Designing a minibinder against a YfcL family protein

The target, a YfcL family protein from Gammaproteobacteria: MSDPFAQRAKAVQQTLLVMEQNAADGELFALGYMIPQIALVQEMAEYDPAEVDADDFDATYWQWLESTFAQDNMSDADQEQIAQLWQTAAARADL

The starting binder: SIAKLMKEVLSALREINEKRPGSDEEILEEMQESAKEIVERFGFDESFLEFVENLVENFHKRNQ

A model of the two together, with the target as the first chain:
Amino acid sequence: MSDPFAQRAKAVQQTLLVMEQNAADGELFALGYMIPQIALVQEMAEYDPAEVDADDFDATYWQWLESTFAQDNMSDADQEQIAQLWQTAAARADL
Amino acid sequence: SIAKLMKEVLSALREINEKRPGSDEEILEEMQESAKEIVERFGFDESFLEFVENLVENFHKRNQ
């Protein structure tokens, strides 16, 4: 059975892991925050694979991260860095 | 909180890297031991520990 939501999660996770291998020291906190939460979102999501797509994963993941920024008292600088890394990872995972 | 965990791990890695307490192998070993203690104190599972162990190894390679 095709599962575009899970396929996108895996592609993004792989992309972020490669980015972490090559990251500057100043990027490690942001990537360490982002990478483990891919698996959490996959585990928590309940969906019909036939009714969702890759865009649904991207929206679900980002909405989840935004909810965690408030809980973790995330600085504006860290939020902006995470947003930049996310845009990069999402674009690279398309390829 | 993953944020607090990551701040503690990275602070520990940077401190060990600055001190350089021995050979490259001893530095990596100390980094891994410190990170493991932190992850265990926060109560995260084995899959998260594996992620952190890989992050430590990559950090050490970049700082050799």

Every structure and effect described here came from computer prediction rather than measurement.

1. Changing binder alanine 3 to phenylalanine left predicted affinity about the same. In the first helix, Ala3 had rested against target Phe29, Tyr33 and Asp72, and the ring also reached Met74. Elsewhere, polar links were both gained and lost. The starting binder remained the template, the best design so far and the base for the next swap.

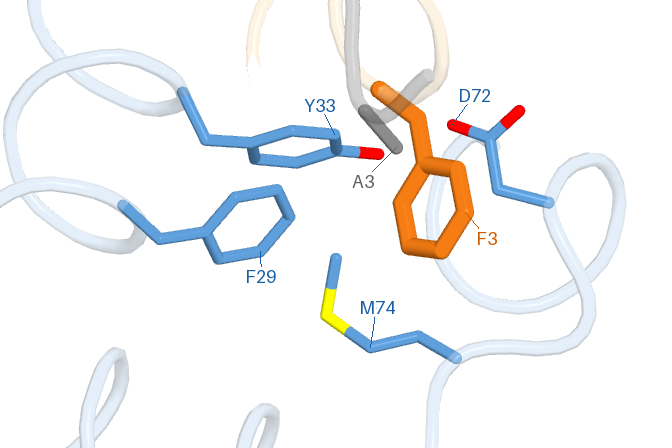
Alanine 3 (gray) to phenylalanine (orange), with target Phe29, Tyr33, Asp72 and Met74 in blue. In every panel, a dashed line is a polar contact in that particular model; the discussion ignores those that don't recur across predictions.

2. Alanine 3 to lysine, together with arginine 62 to lysine, was computed to be strongly favorable. Lys3 kept alanine's contacts, added target Met74 and hydrogen-bonded to the backbone of Asp72 and Asn73. In the third helix, Lys62 bonded to the target backbone at Ala23, whereas arginine had also reached Glu20 and Gln21. Neither swap could be credited alone, and both entered the template.

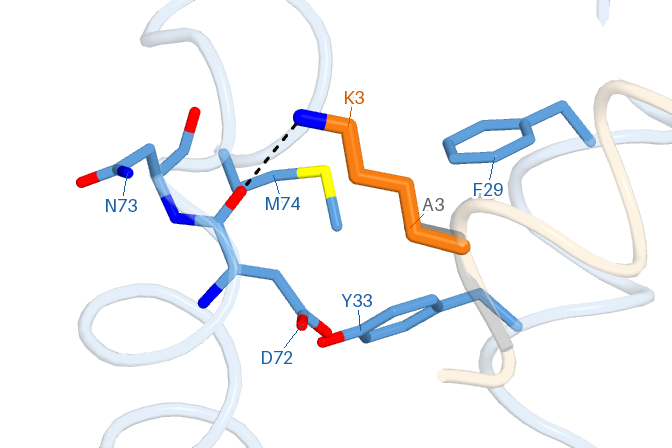
Alanine 3 to lysine, among target Phe29, Tyr33, Asp72, Asn73 and Met74.

3. With phenylalanine 51 to tryptophan, predicted affinity was much lower. The larger ring, in the third helix, still met target Gly32, Ile35 and Pro36 but lost Leu17, and binder Asn58 lost its hydrogen bond to target Glu20. Tryptophan apparently sat poorly in this template.

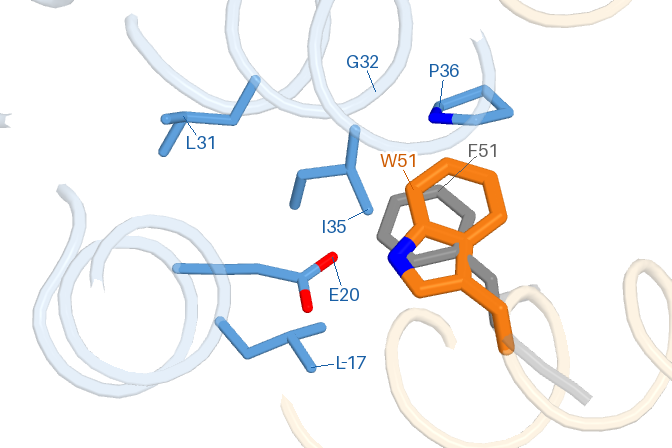
Phenylalanine 51 to tryptophan, near target Leu17, Gly32, Ile35 and Pro36.

4. Lysine 62 to phenylalanine was computed to be highly unfavorable. A phenyl ring cannot donate the hydrogen bond that lysine gave to the backbone of target Ala23. That may have mattered, but the binder could not be placed reliably.

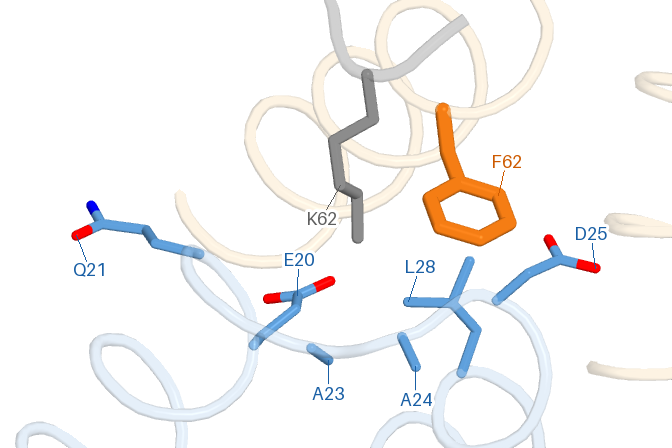
Lysine 62 to phenylalanine, beside target Glu20, Ala23 and Leu28.

5. Combining lysine 3 to asparagine, phenylalanine 48 to asparagine and leucine 55 to methionine gave far lower predicted affinity. The template had used Lys3 for backbone bonds, Phe48 against target Pro36 and Leu55 against target Glu20. The new arrangement was uncertain, and no single swap could be blamed.

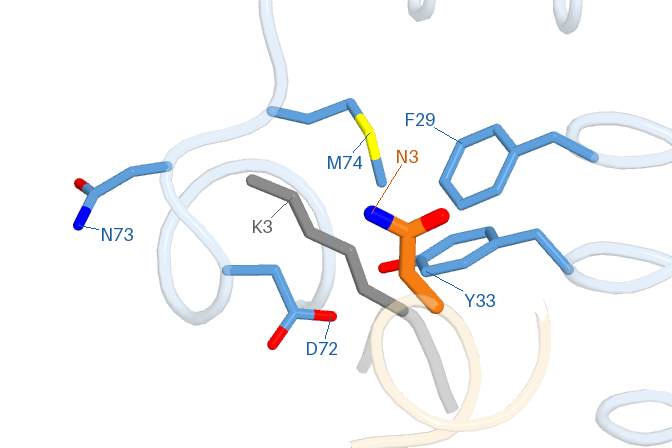
Lysine 3 to asparagine, overlaid on the template's pose near target Phe29, Tyr33 and Asp72.

6. Lysine 3 to alanine plus methionine 6 to phenylalanine was computed to be very unfavorable. Alanine could not supply lysine's hydrogen bonds, and a rigid ring may have crowded the spot where flexible Met6 had met target Phe29 and Gly32. No dependable binding geometry emerged to check either idea.

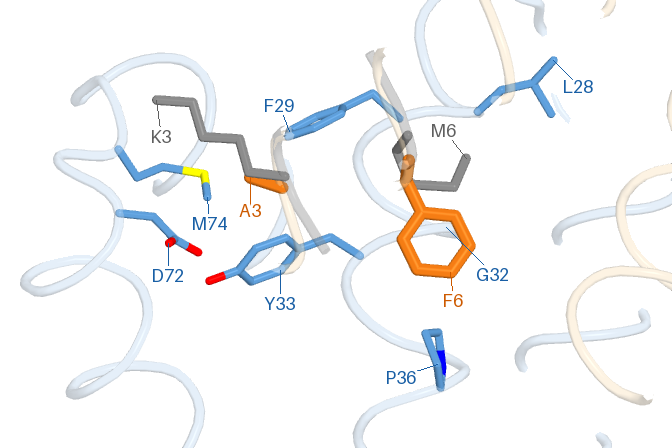
Lysine 3 to alanine and methionine 6 to phenylalanine, with target Phe29, Gly32, Tyr33 and Asp72.

7. Lysine 3 to valine, on its own, made predicted affinity much lower. The binder's placement was unresolved, but short, branched valine has neither lysine's reach nor its amino group, both plausibly useful near target Asp72 and Asn73.

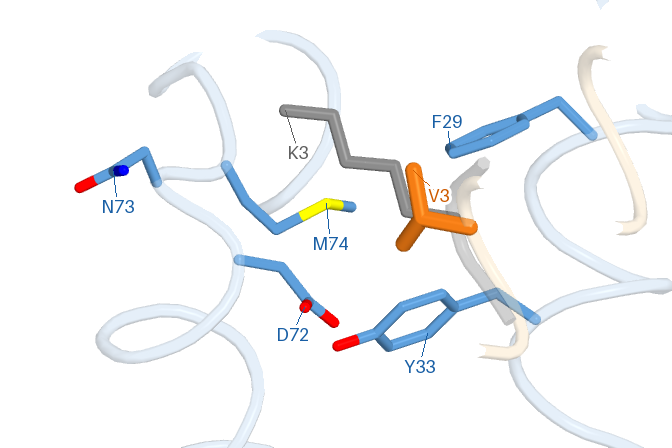
Lysine 3 to valine, near target Phe29, Tyr33, Asp72 and Asn73.

8. Arginine 14 to histidine was computed to be unfavorable. In this template the first-helix arginine only grazed target Asp25, as did histidine, so the contacts did not explain the loss.

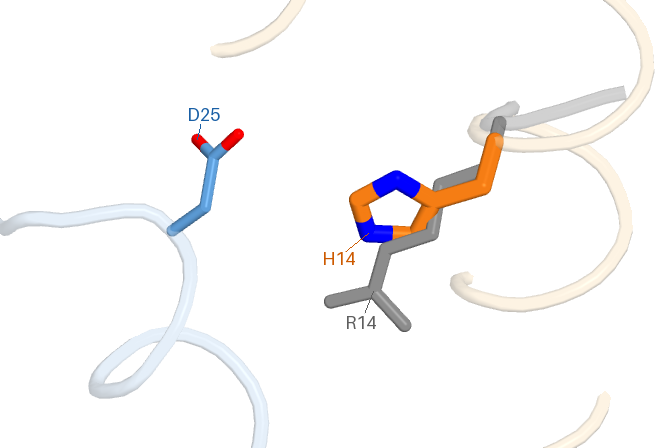
Arginine 14 to histidine, beside target Asp25.

9. After serine 1 to asparagine, predicted affinity was lower. Both side chains hydrogen-bonded to target Asp72 from the binder's opening loop, leaving no evident reason for the difference.

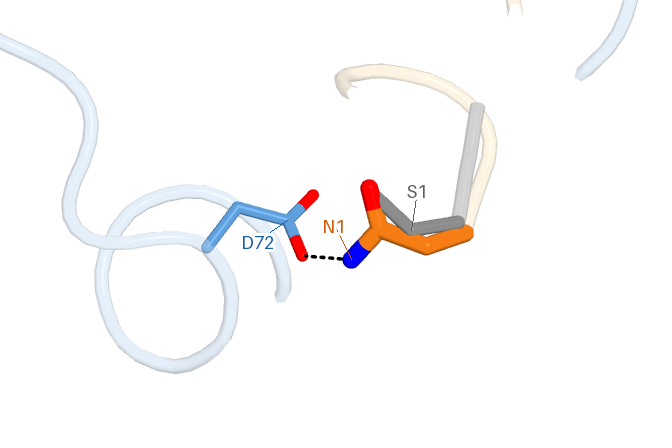
Serine 1 to asparagine, beside target Asp72.

10. Swapping lysine 3 to tyrosine was computed to be unfavorable. The ring preserved the packing against target Phe29, Tyr33, Asp72 and Met74 but not the backbone hydrogen bonds. Although binder Lys7 gained a salt bridge to target Asp78, the result suggested that lysine's bonds offered something packing could not replace.

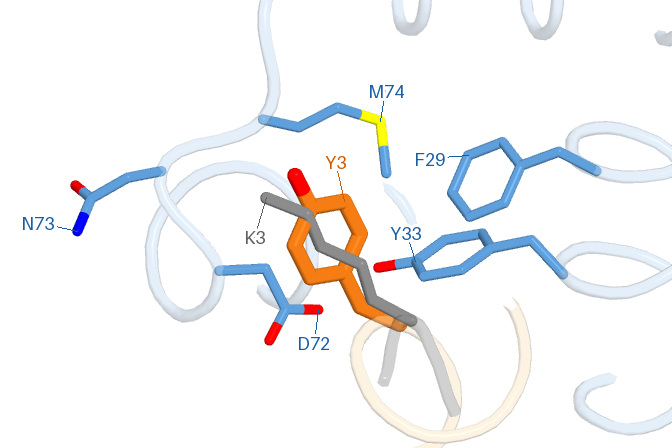
Lysine 3 to tyrosine, among target Phe29, Tyr33, Asp72, Asn73 and Met74.

11. A design with serine 1 to arginine, lysine 7 to valine and asparagine 54 to aspartate had far lower predicted affinity. Ser1 had bonded to target Asp72, Lys7 had lain against Phe29, and Asn54 had brushed Glu20. Aspartate might have repelled that glutamate, but without a trustworthy model of the complex the cause stayed open.

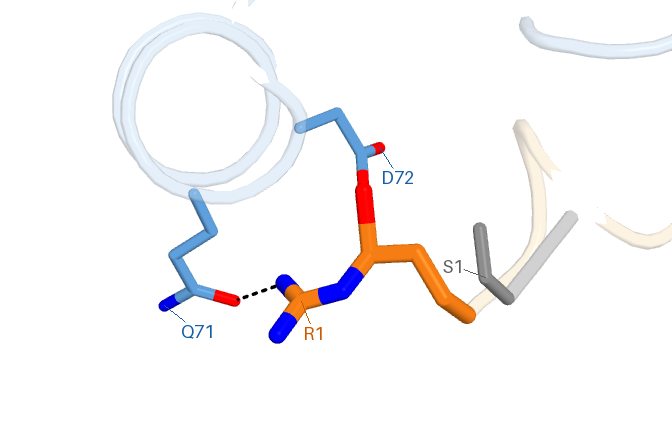
Serine 1 to arginine, with target Gln71 and Asp72.

12. Phenylalanine 48 to methionine made predicted affinity much higher. Both residues leaned on target Pro36 from the third helix, while binder Arg14 now formed a salt bridge with target Asp25. Flexible methionine may have let the binder settle better, though its own contacts did not show how. Met48 joined the template.

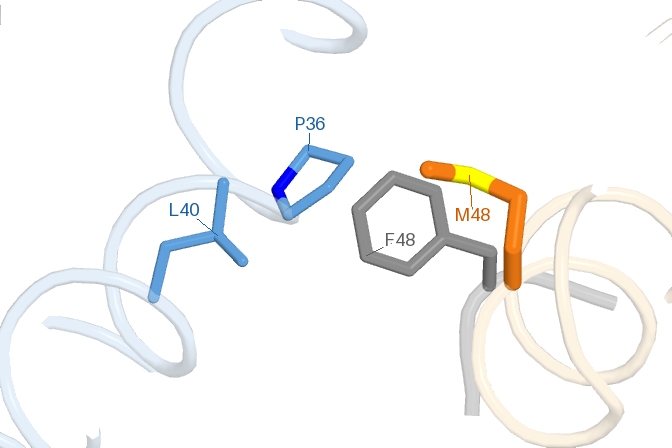
Phenylalanine 48 to methionine, near target Pro36 and Leu40.

13. Serine 47 to glutamate was computed to be strongly unfavorable. Serine had made no lasting contact from the third helix, whereas glutamate brought a negative charge close to target Glu43. Repulsion was the likely cost.

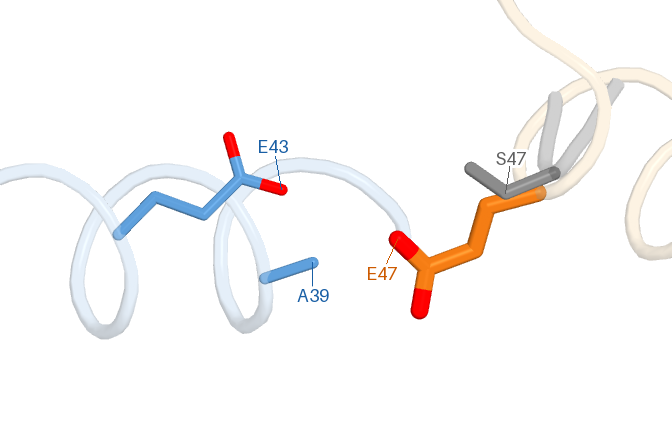
Serine 47 to glutamate, with target Ala39 and Glu43.

14. Combining arginine 14 to glutamate, serine 47 to glutamate and phenylalanine 51 to tryptophan gave higher predicted affinity. Glu14 gave up arginine's links to target Asp25, and Glu47 merely skimmed Ala39. Trp51 left target Gly32 but kept Leu17, Ile35 and Pro36 and added Gln13. Binder Asn54 and Asn63 gained hydrogen bonds to target Glu20 and Asp25, respectively. Binder Leu55 reached target Leu28, while Lys62 lost a bond to the Glu20 backbone. Two of these swaps had been very unfavorable singly, so a shifted fit may have accommodated them. All three were carried into the template.

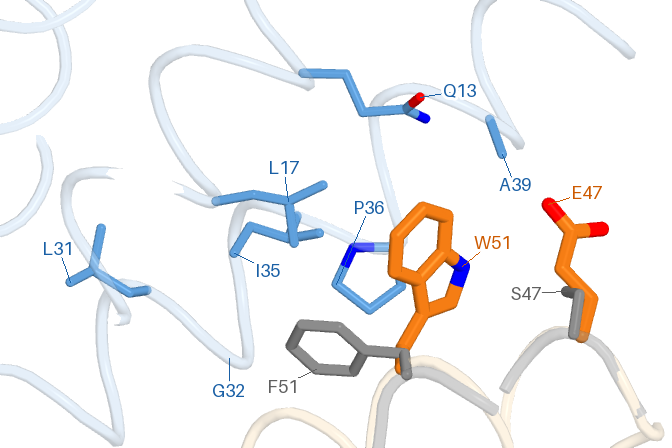
Phenylalanine 51 to tryptophan and serine 47 to glutamate, with target Gln13, Leu17, Ile35, Pro36 and Ala39.

15. Methionine 6 to serine with leucine 55 to tyrosine was computed to be highly unfavorable. Ser6 and Tyr55 bonded to the target backbone at Phe29 and Leu28, respectively, but serine lost methionine's contact with Gly32. Binder Trp51 traded target Gln13 and Leu17 for Gly32 and a hydrogen bond to Glu20, which lost its bond to binder Asn54. The new hydrogen bonds seemingly did not repay the disturbed packing.

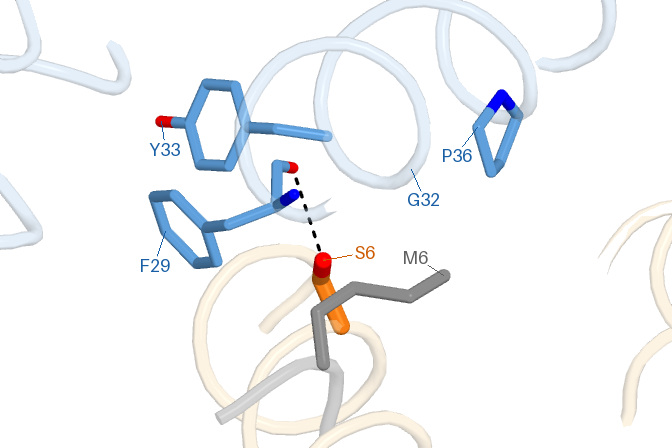
Methionine 6 to serine, near target Phe29, Gly32, Tyr33 and Pro36.

16. With serine 1 to asparagine, lysine 3 to arginine and tryptophan 51 to alanine, predicted affinity was much lower. Position 1 stayed at the fringe of target Asp72, and Arg3 kept lysine's packing but missed the Asn73 backbone. Ala51 touched only target Pro36, and binder Asn54 let go of Glu20. Removing the large ring plausibly contributed, although it was not tested alone.

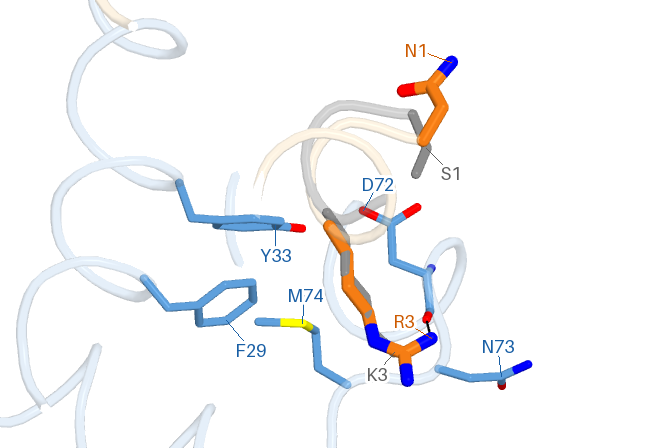
Lysine 3 to arginine and serine 1 to asparagine, with target Phe29, Tyr33, Asp72 and Asn73.

17. Asparagine 54 to lysine plus leucine 55 to tyrosine was computed to be very unfavorable. Lys54 lost the bond to target Glu20 and found no stable partner, while Tyr55 added Gly32 and a backbone bond to Leu28. Among other rearrangements, binder Trp51 lost target Gln13, and binder Lys62 replaced Phe59 against target Leu28. Tyrosine's bulk may have displaced its neighbors, but the two swaps could not be separated.

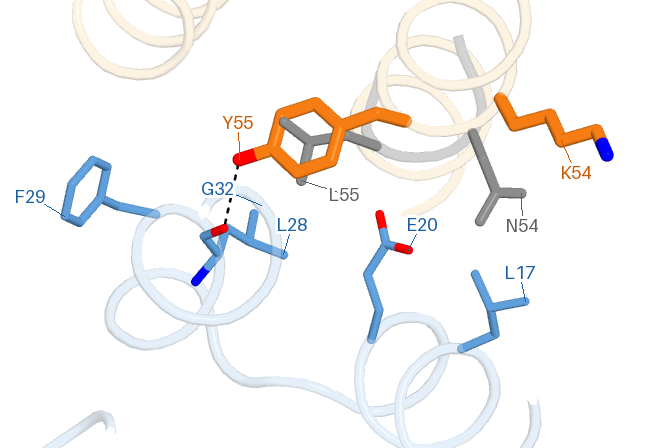
Leucine 55 to tyrosine and asparagine 54 to lysine, near target Glu20, Leu28 and Gly32.

Design 14 was the best overall, with far higher predicted affinity than the start: SIKKLMKEVLSALEEINEKRPGSDEEILEEMQESAKEIVERFGFDEEMLEWVENLVENFHKKNQ

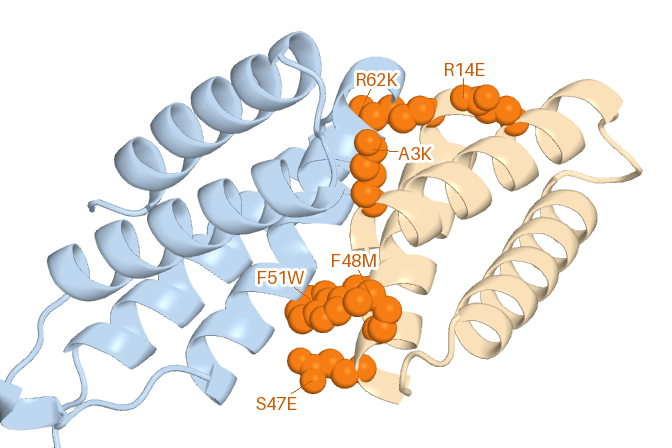
The final complex, with the target pale blue, the binder pale orange and side chains that differ from the start as orange spheres.

The predictions favored a binder gripping with its first and third helices. In the first, Ile2, Met6, Lys7 and Leu10 supplied nonpolar surface for the target patch around Leu28, Phe29 and Tyr33. Position 3 did best with lysine, whose long chain packed there while its tip bonded to the backbone of target Asp72 and Asn73.

In the third helix, the predictions favored flexible Met48 against target Pro36, an aromatic residue at 51 seated against Leu17, Ile35 and Pro36, and hydrophobic Leu55 and Phe59 against Leu28. Binder Asn54, Asn58, Lys62 and Asn63 provided hydrogen-bonding groups for the target stretch from Glu20 to Asp25.

The predictions argued against valine or tyrosine in place of binder Lys3, phenylalanine at 62, histidine at 14, asparagine at 1, and a negative charge close to target Glu43. Tyrosine at 55 and replacements for Met6 looked risky, though they appeared only in combinations. Trp51 and Glu47 were favored only as a set with Glu14.